Reading a nanobody interface with the immunity protein Imm1

The starting design is a 115-residue nanobody that sits mainly on strands and nearby loops of Imm1, an immunity protein from Actinomycetes.

Target sequence, possibly one domain of the protein: MESWTLTDGAAPMSADTVTEVLRSRIAAGKLDTWLESASGRSLAVVSNTERAMVMLLEHPGDPGEHAADPGADADGWSDGFELSNGQSDEYPDTDTVPLGEAFRIVRHILATGRPPADAAWVVDR

Starting nanobody: QLQLVESGGGLVQAGGSMRLSCAASRNIGNYHLGWHRQAPGKQRELVAKIHKGKTRYADSVKGRFTISRDNTKNTVYLQMNSLKVEDTAVYYCAARYPPFSDDYWGQGTQVTVSS

Structure prediction before any mutation:
């Protein structure tokens, strides 16, 4: 399987370690987590402590693919998604997932290269 | 390098209407797009935002302003009705590709509402 690295501090990441790293970062107020793979893929997890926006990019400039929650309020927005530059962002609720689902998706991507088959997933390309 | 160019500003009487346009240099379909404004001596504030048909408005403009977009023309619009003197500001078009932190801004267009 391809190797992944936390861009903040260049720490190696695996499916077995990533959930605790994400949980620890969120608890410490580091809500914006980026991972990069040896092949040039990127995986972003941006949390507001309750939910996360999860996006997978196959290469620089890729429009990407992201986790979805089609059961969320179609008109709902949530805020508090703090980016690394201190900017607070907002996302439609349907473009985010609960943290537990975010962790499940990220672990599966690190283990297999793709999200779980039963995750709601949007190709933005 | 997404470039944004606003147009449509000018002088309008209170109670009037005006439509702002923002032309983007490339496809905007996946961008969070918005209008912000900055009145003299005030901080820039969000006016309206749109992402894939989902919209959000500042309370001060709800019911009076409408954001929309035309992806075939790579253009985002702000329809402003029932304008008030306090709507006087420079209006900026903004775009960001989530979850990246980089913002793209136009140079702004002046809207002046006279009583």
């Amino acid at each position: 399987m391809e190797s992944w690295t936390l861009t903040d501090g260049a720490a190696p990441m695996s499916a077995d370690t990533v959930t605790e790293v994400l949980r620890s970062r969120i608890a410490a107020g580091k809500l914006d987590t980026w991972l990069e793979s040896a092949s040039g893929r990127s995986l972003a997890v941006v949390s507001n402590t309750e939910r996360a926006m999860v996006m997978l990019l196959e290469h620089p400039g890729d429009p990407g693919e992201h986790a979805a929650d089609p059961g969320a309020d179609a008109d709902g927005w949530s805020d508090g998604f703090e980016l690394s530059n201190g900017q607070s962002d907002e996302y439609p609720d349907t473009d985010t997932v609960p943290l537990g689902e975010a962790f499940r998706i990220v672990r599966h991507i690190l283990a297999t290269g793709r999200p779980p088959a039963d995750a709601a997933w949007v190709v933005d390309r | 390098q997404l470039q944004l160019v606003e147009s449509g500003g000018g002088l309008v009487q209170a109670g009037g209407s005006m439509r702002l346009s923002c032309a983007a240099s490339r496809n905007i379909g996946n961008y969070h797009l918005g209008w912000h404004r900055q009145a003299p001596g005030k901080q820039r504030e969000l006016v309206a935002k749109i992402h894939k048909g989902k919209t959000r408005y500042a309370d001060s403009v709800k019911g009076r302003f409408t954001i929309s977009r035309d992806n075939t023309k790579n253009t985002v619009y702000l329809q402003m009705n029932s304008l008030k003197v306090e709507d006087t500001a420079v209006y900026y078009c903004a775009a960001r590709y989530p979850p990246f932190s980089d913002d793209y801004w136009g140079q702004g267009t002046q809207v002046t509402v006279s009583s």

Numbering is sequential along each chain, with no antibody scheme. In the nanobody's CDR2 loop, His51 and Lys54 rest on target Trp77, and Arg56 forms a salt bridge with target Glu90. In CDR3, Arg96 pairs with target Asp89, Tyr97 hydrogen-bonds to the backbone of target Pro63, and Pro98 meets target Tyr91. Pro99 and Phe100 cover the target's hydrophobic patch of Trp34, Val46, Met53, Met55 and Leu57.

All structures and outcomes here come from computation, not measurement. Each step makes one or two replacements in the template, the best nanobody so far.

1. What happens on changing Pro99 to Trp? Predicted binding is greatly reduced. Proline fits against target Trp34, Val46, Met53 and Met55, whereas the variant cannot be placed reliably on Imm1. The patch is hydrophobic, but may lack room for so large a ring.

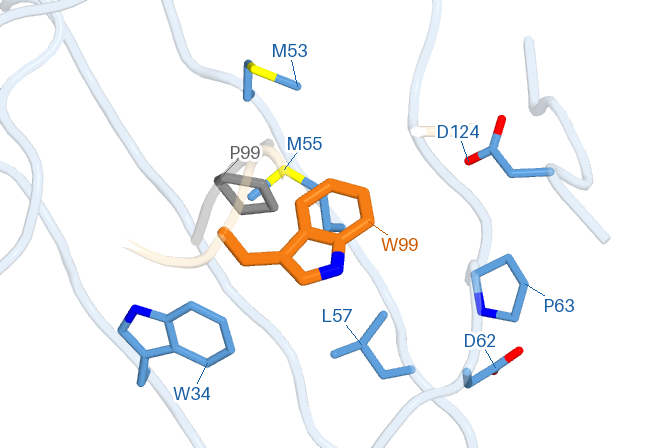
Pro99 to Trp near target Trp34, Met53 and Met55, with the old side chain gray, the new one orange and target residues blue. Each close-up shows one of several predicted models, with close polar atoms joined by dashes; the text counts only contacts that most of the models share.

2. What about His32 to Val together with Pro99 to Phe? The pair ranks far worse. His32 in CDR1 only grazes target Asp89, Glu90 and Tyr91, while Pro99 occupies the hydrophobic patch. The variant has no dependable bound arrangement. Crowding at 99 is plausible, but either replacement could be responsible.

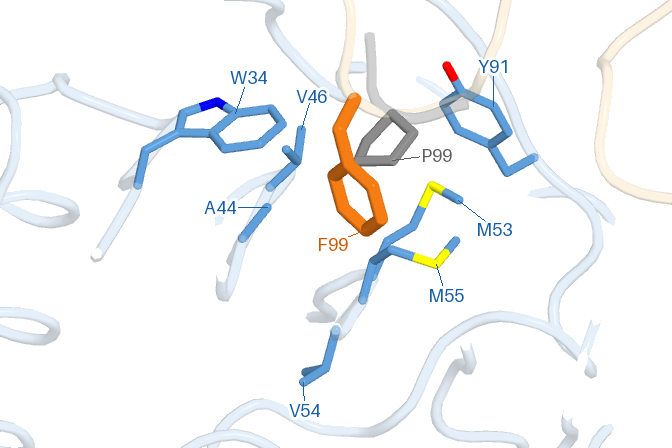
Pro99 to Phe among target Trp34, Val46, Met53 and Met55.

3. How does Arg96 to Thr fare? It is predicted to be very harmful. Arginine forms a salt bridge with target Asp89, and with threonine the nanobody's placement becomes uncertain. A short, neutral side chain presumably lacks the reach and charge for this pairing.

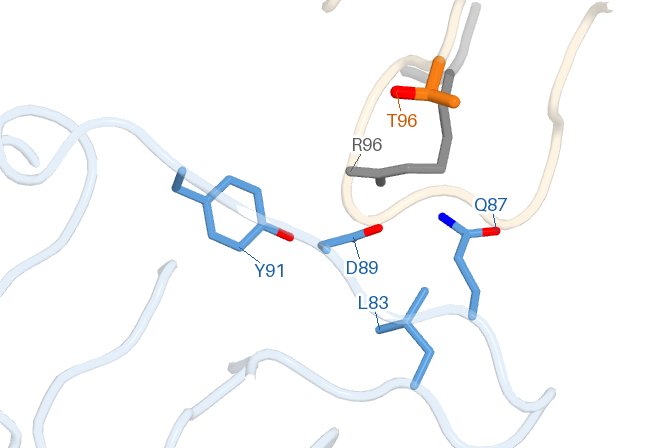
Arg96 to Thr beside target Gln87, Asp89 and Tyr91.

4. What does Asn30 to Ser do? The design ranks far worse. Asn30, in CDR1, only brushes target Asp124, and the serine variant yields no trustworthy model of the complex. That light contact does not explain so large a drop.

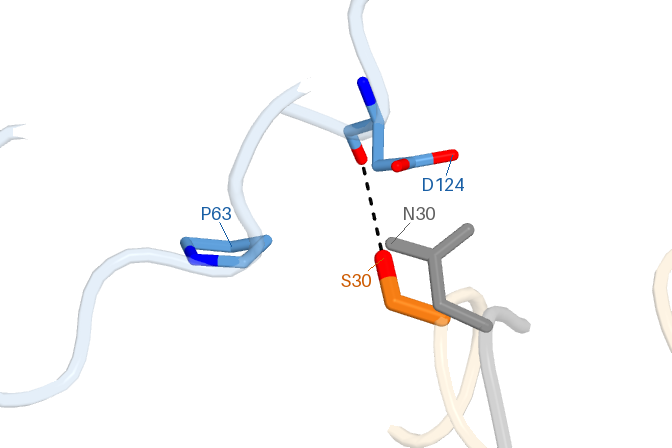
Asn30 to Ser near target Pro63 and Asp124.

5. What follows from His32 to Phe? Predicted binding is improved, and this becomes the template. Where histidine hardly reaches the target, phenylalanine lies against target Asp89 and Tyr91. Its larger, nonpolar ring probably fills the space beside the tyrosine more fully.

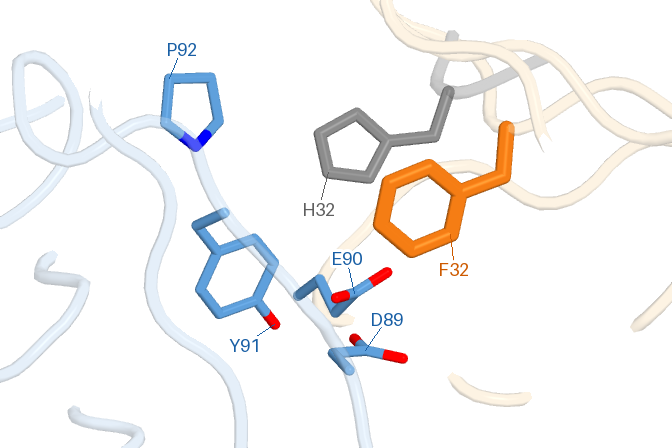
His32 to Phe beside target Asp89, Glu90, Tyr91 and Pro92.

6. How do Lys54 to Val and Pro99 to Met fare together? The variant is predicted to bind far worse. In the template, Lys54 touches target Trp77 and pairs with target Glu90, while Pro99 sits on the hydrophobic patch. The new contacts are too uncertain to read. Lost charge at 54 and added bulk at 99 could both contribute.

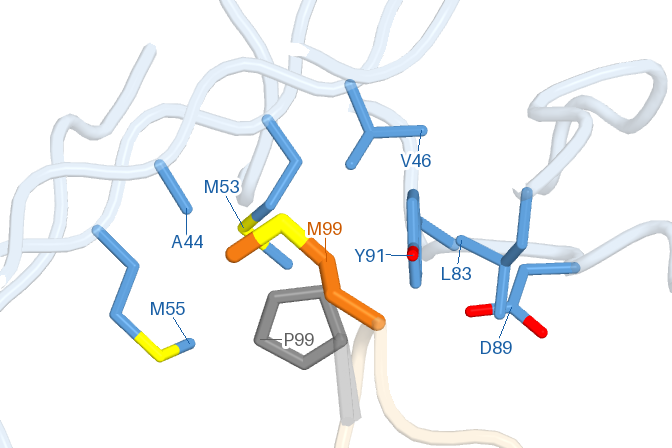
Pro99 to Met among target Ala44, Val46, Met53 and Met55.

7. What is the effect of Lys52 to Tyr? Predicted binding is sharply reduced. This CDR2 lysine forms a salt bridge with target Asp95, whereas tyrosine simply lies against target His66 and Asp95. Contacts also shift elsewhere, and binder Asn30 and Tyr97 lose their respective hydrogen bonds to target Asp124 and Pro63. The charge pair may help hold the nanobody in position.

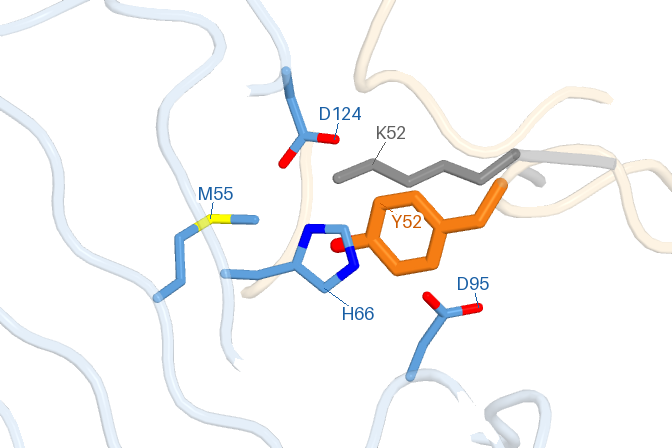
Lys52 to Tyr near target His66 and Asp95, with the old binder overlaid on the new pose.

8. And Lys52 to Tyr combined with Pro98 to Met? This ranks worse than the template. Tyr52 trades the salt bridge for contact with target His66 and Asp124. Met98 presses on target Tyr91, which proline only skims in the template, and binder Lys49 gains a salt bridge to target Asp89. These gains may partly offset the loss of Lys52, but Met98 is not tested alone.

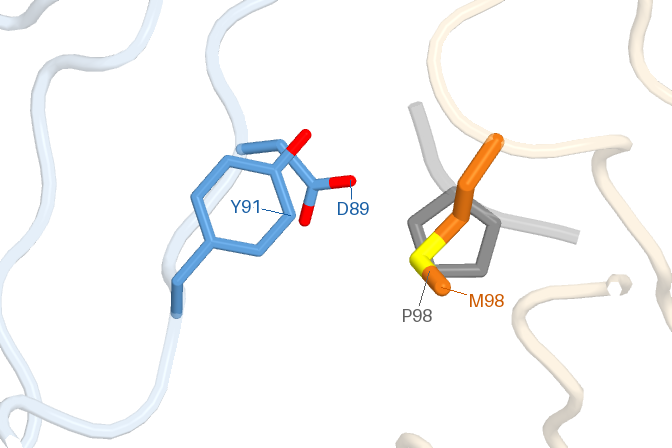
Pro98 to Met beside target Asp89 and Tyr91.

9. What comes of Arg56 to Glu with Tyr97 to Gln? Predicted binding is greatly improved, and both enter the template. Position 56 gives up its salt bridge with target Glu90 and keeps no steady contact. Gln97 hydrogen-bonds to the backbone of target Asp62 and Pro63, where tyrosine bonds only to Pro63. Binder Arg26 and Asn27 also gain hydrogen bonds to the target backbone, at Gly61 and Asp124 respectively. A slim amide may suit the target loop and let CDR1 settle closer, though neither replacement can be credited separately.

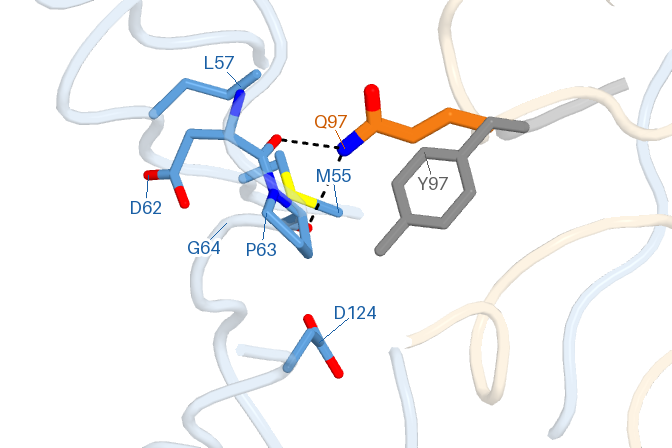
Tyr97 to Gln beside target Asp62, Pro63 and Gly64.

10. What about Asn27 to Met with Lys54 to Leu? The pair is predicted to be harmful. Met27 touches target Pro63 and Arg125 but lacks asparagine's hydrogen bond to target Asp124. Leu54 stays on target Trp77 without the salt bridge to target Glu90. Either lost polar contact could account for the decline.

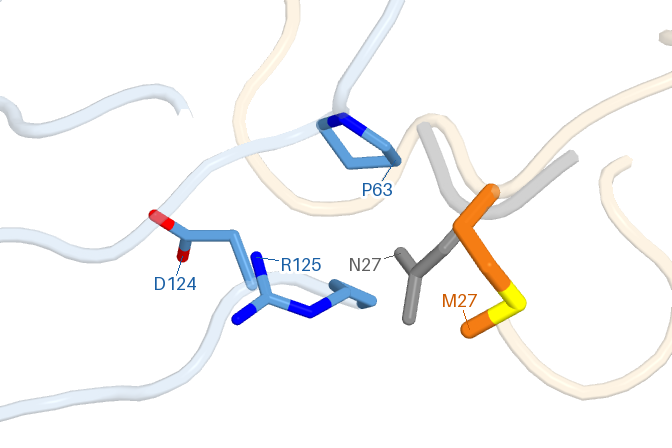
Asn27 to Met near target Pro63, Asp124 and Arg125.

11. How does the design respond to Asn30 to Leu and Phe100 to Leu? Predicted binding is essentially unchanged, and the template stays. Leu30 keeps asparagine's contact with target Asp124 and adds target His66. Leu100 retains target Trp34 but, unlike phenylalanine, misses target Leu57. Both may be tolerated, or a gain and a loss may cancel.

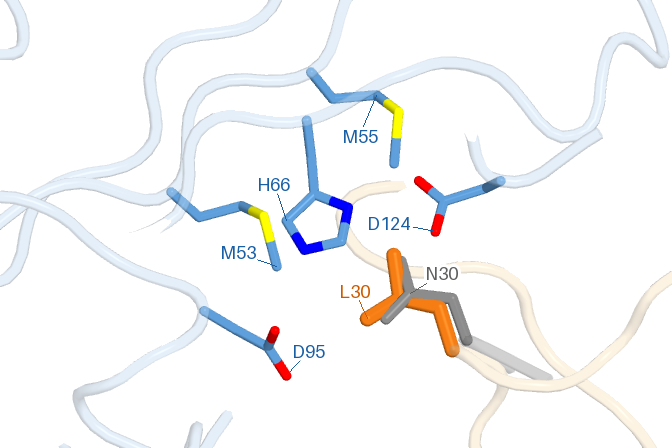
Asn30 to Leu near target His66, Asp95 and Asp124.

12. What happens on returning Phe32 to His? The design ranks far worse. Close packing against target Asp89 and Tyr91 fades to a glancing touch. This agrees with step 5 and suggests that the phenyl ring's fit still matters in the newer template.

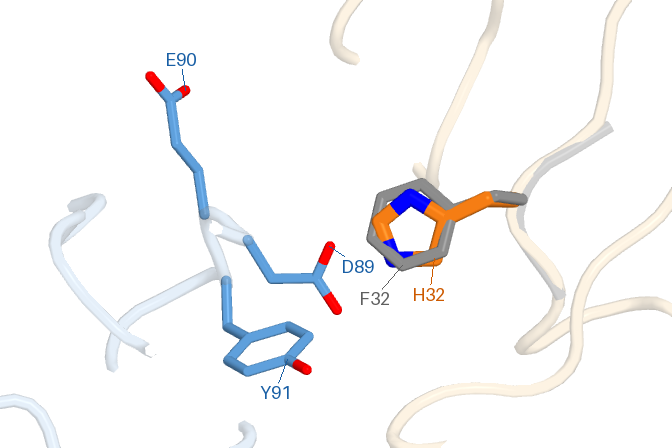
Phe32 to His beside target Asp89, Glu90 and Tyr91.

13. Where does Asn27 to Tyr rank? It is about level with the template, so it is predicted to be harmless but is not kept. Tyrosine loses the hydrogen bond to the backbone of target Asp124 and lies against that residue and target Arg125. Its broad ring may make up for the missing bond.

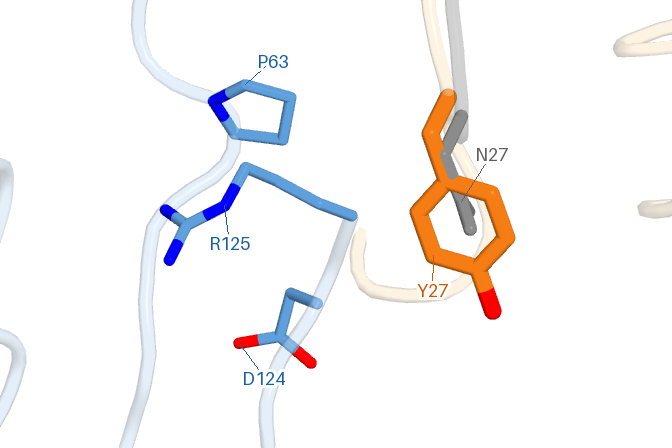
Asn27 to Tyr near target Pro63, Asp124 and Arg125.

14. What does Lys54 to Ile do? The variant is predicted to bind worse. Isoleucine preserves contact with target Trp77 but cannot form a salt bridge with target Glu90. This single replacement suggests that lysine's charge matters, consistent with steps 6 and 10.

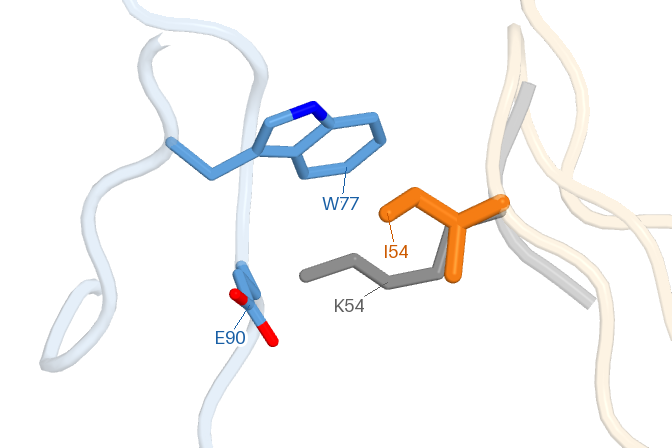
Lys54 to Ile beside target Trp77 and Glu90.

15. How does Pro99 to Gly fare? It is predicted to be helpful and joins the template. Proline's packing on the hydrophobic patch gives way to a hydrogen bond between the glycine backbone and target Trp34, while binder Gln97 gains contact with target Met55. A small, flexible residue may let CDR3 settle more comfortably.

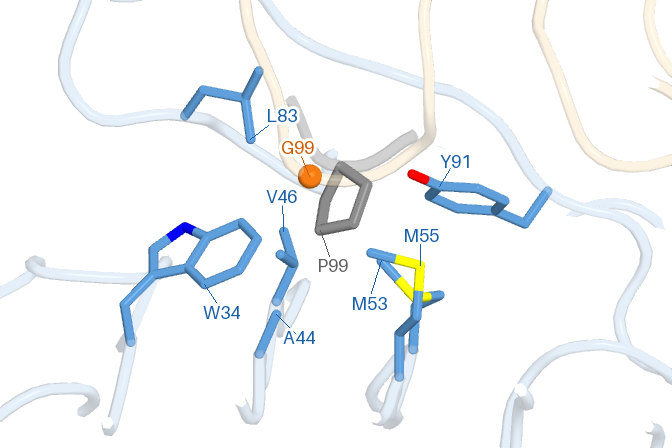
Pro99 to Gly among target Trp34, Val46, Met53 and Met55.

16. What follows from Gly53 to Met with Gly99 to Trp? Predicted binding is greatly reduced. Binder Gly53 grazes target Trp77, and methionine there finds no lasting partner. Trp99 loses the backbone hydrogen bond but touches much of the hydrophobic patch, while binder Gln97 and Pro98 come away from target Met55 and Met53. Binder His51 also leaves target Trp77. Bulk at 99 may displace its neighbours, although the two replacements cannot be separated.

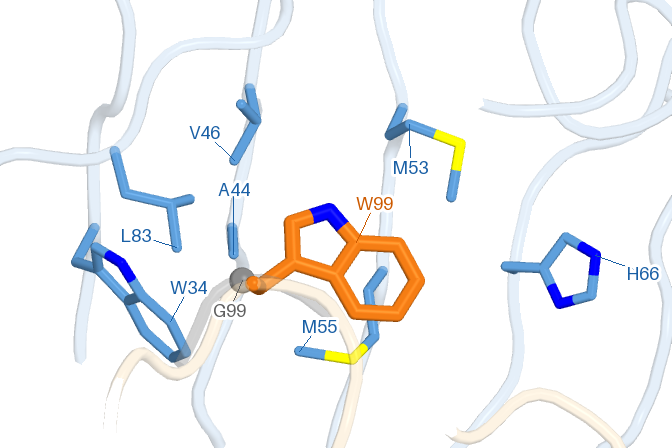
Gly99 to Trp among target Trp34, Val46, Met53, Met55 and His66.

17. What is the effect of Tyr31 to Met? Predicted binding is about the same, and the template is retained. This CDR1 tyrosine only skims target Pro63, and methionine makes no consistent contact. The hydrogen bond from binder Gly99 to target Trp34 also disappears, so that bond alone probably does not explain step 15.

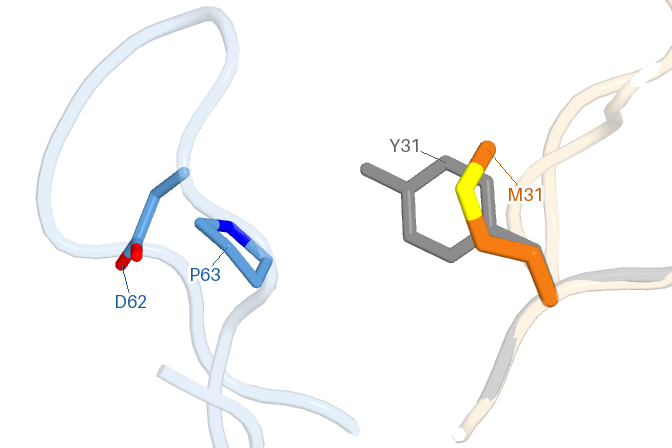
Tyr31 to Met near target Asp62 and Pro63.

The best design is the template from step 15, carrying His32 to Phe, Arg56 to Glu, Tyr97 to Gln and Pro99 to Gly. It ranks far better than the start, and its interface is predicted with confidence.

Final nanobody: QLQLVESGGGLVQAGGSMRLSCAASRNIGNYFLGWHRQAPGKQRELVAKIHKGKTEYADSVKGRFTISRDNTKNTVYLQMNSLKVEDTAVYYCAARQPGFSDDYWGQGTQVTVSS

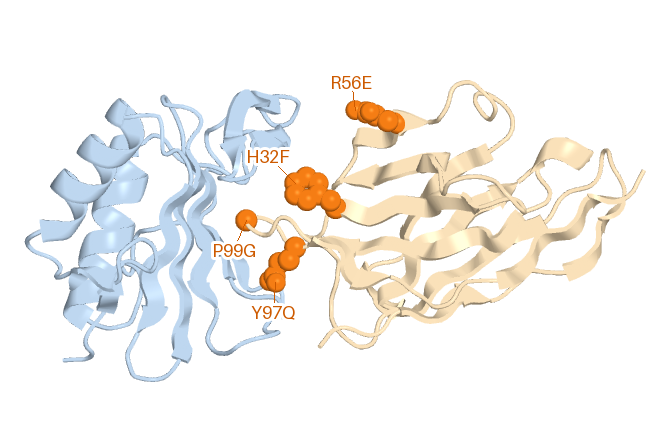
The final complex, with Imm1 pale blue, the nanobody pale orange and side chains that differ from the start as orange spheres.

Against Imm1, the predictions favor positive side chains at binder positions 52, 54 and 96, facing target Asp95, Glu90 and Asp89 respectively. They favor phenylalanine at 32 against target Tyr91, and a small residue at 99 flanked by nonpolar ones over the hydrophobic patch. Binder Gln97, Arg26 and Asn27 supply hydrogen bonds to the backbone of target loops, though tyrosine also serves at 27. Glu56 is supported only in combination with Gln97, and sits near the like charge of target Glu90. The predictions argue against bulk at 99, histidine at 32, serine at 30, and neutral side chains at 52, 54 or 96.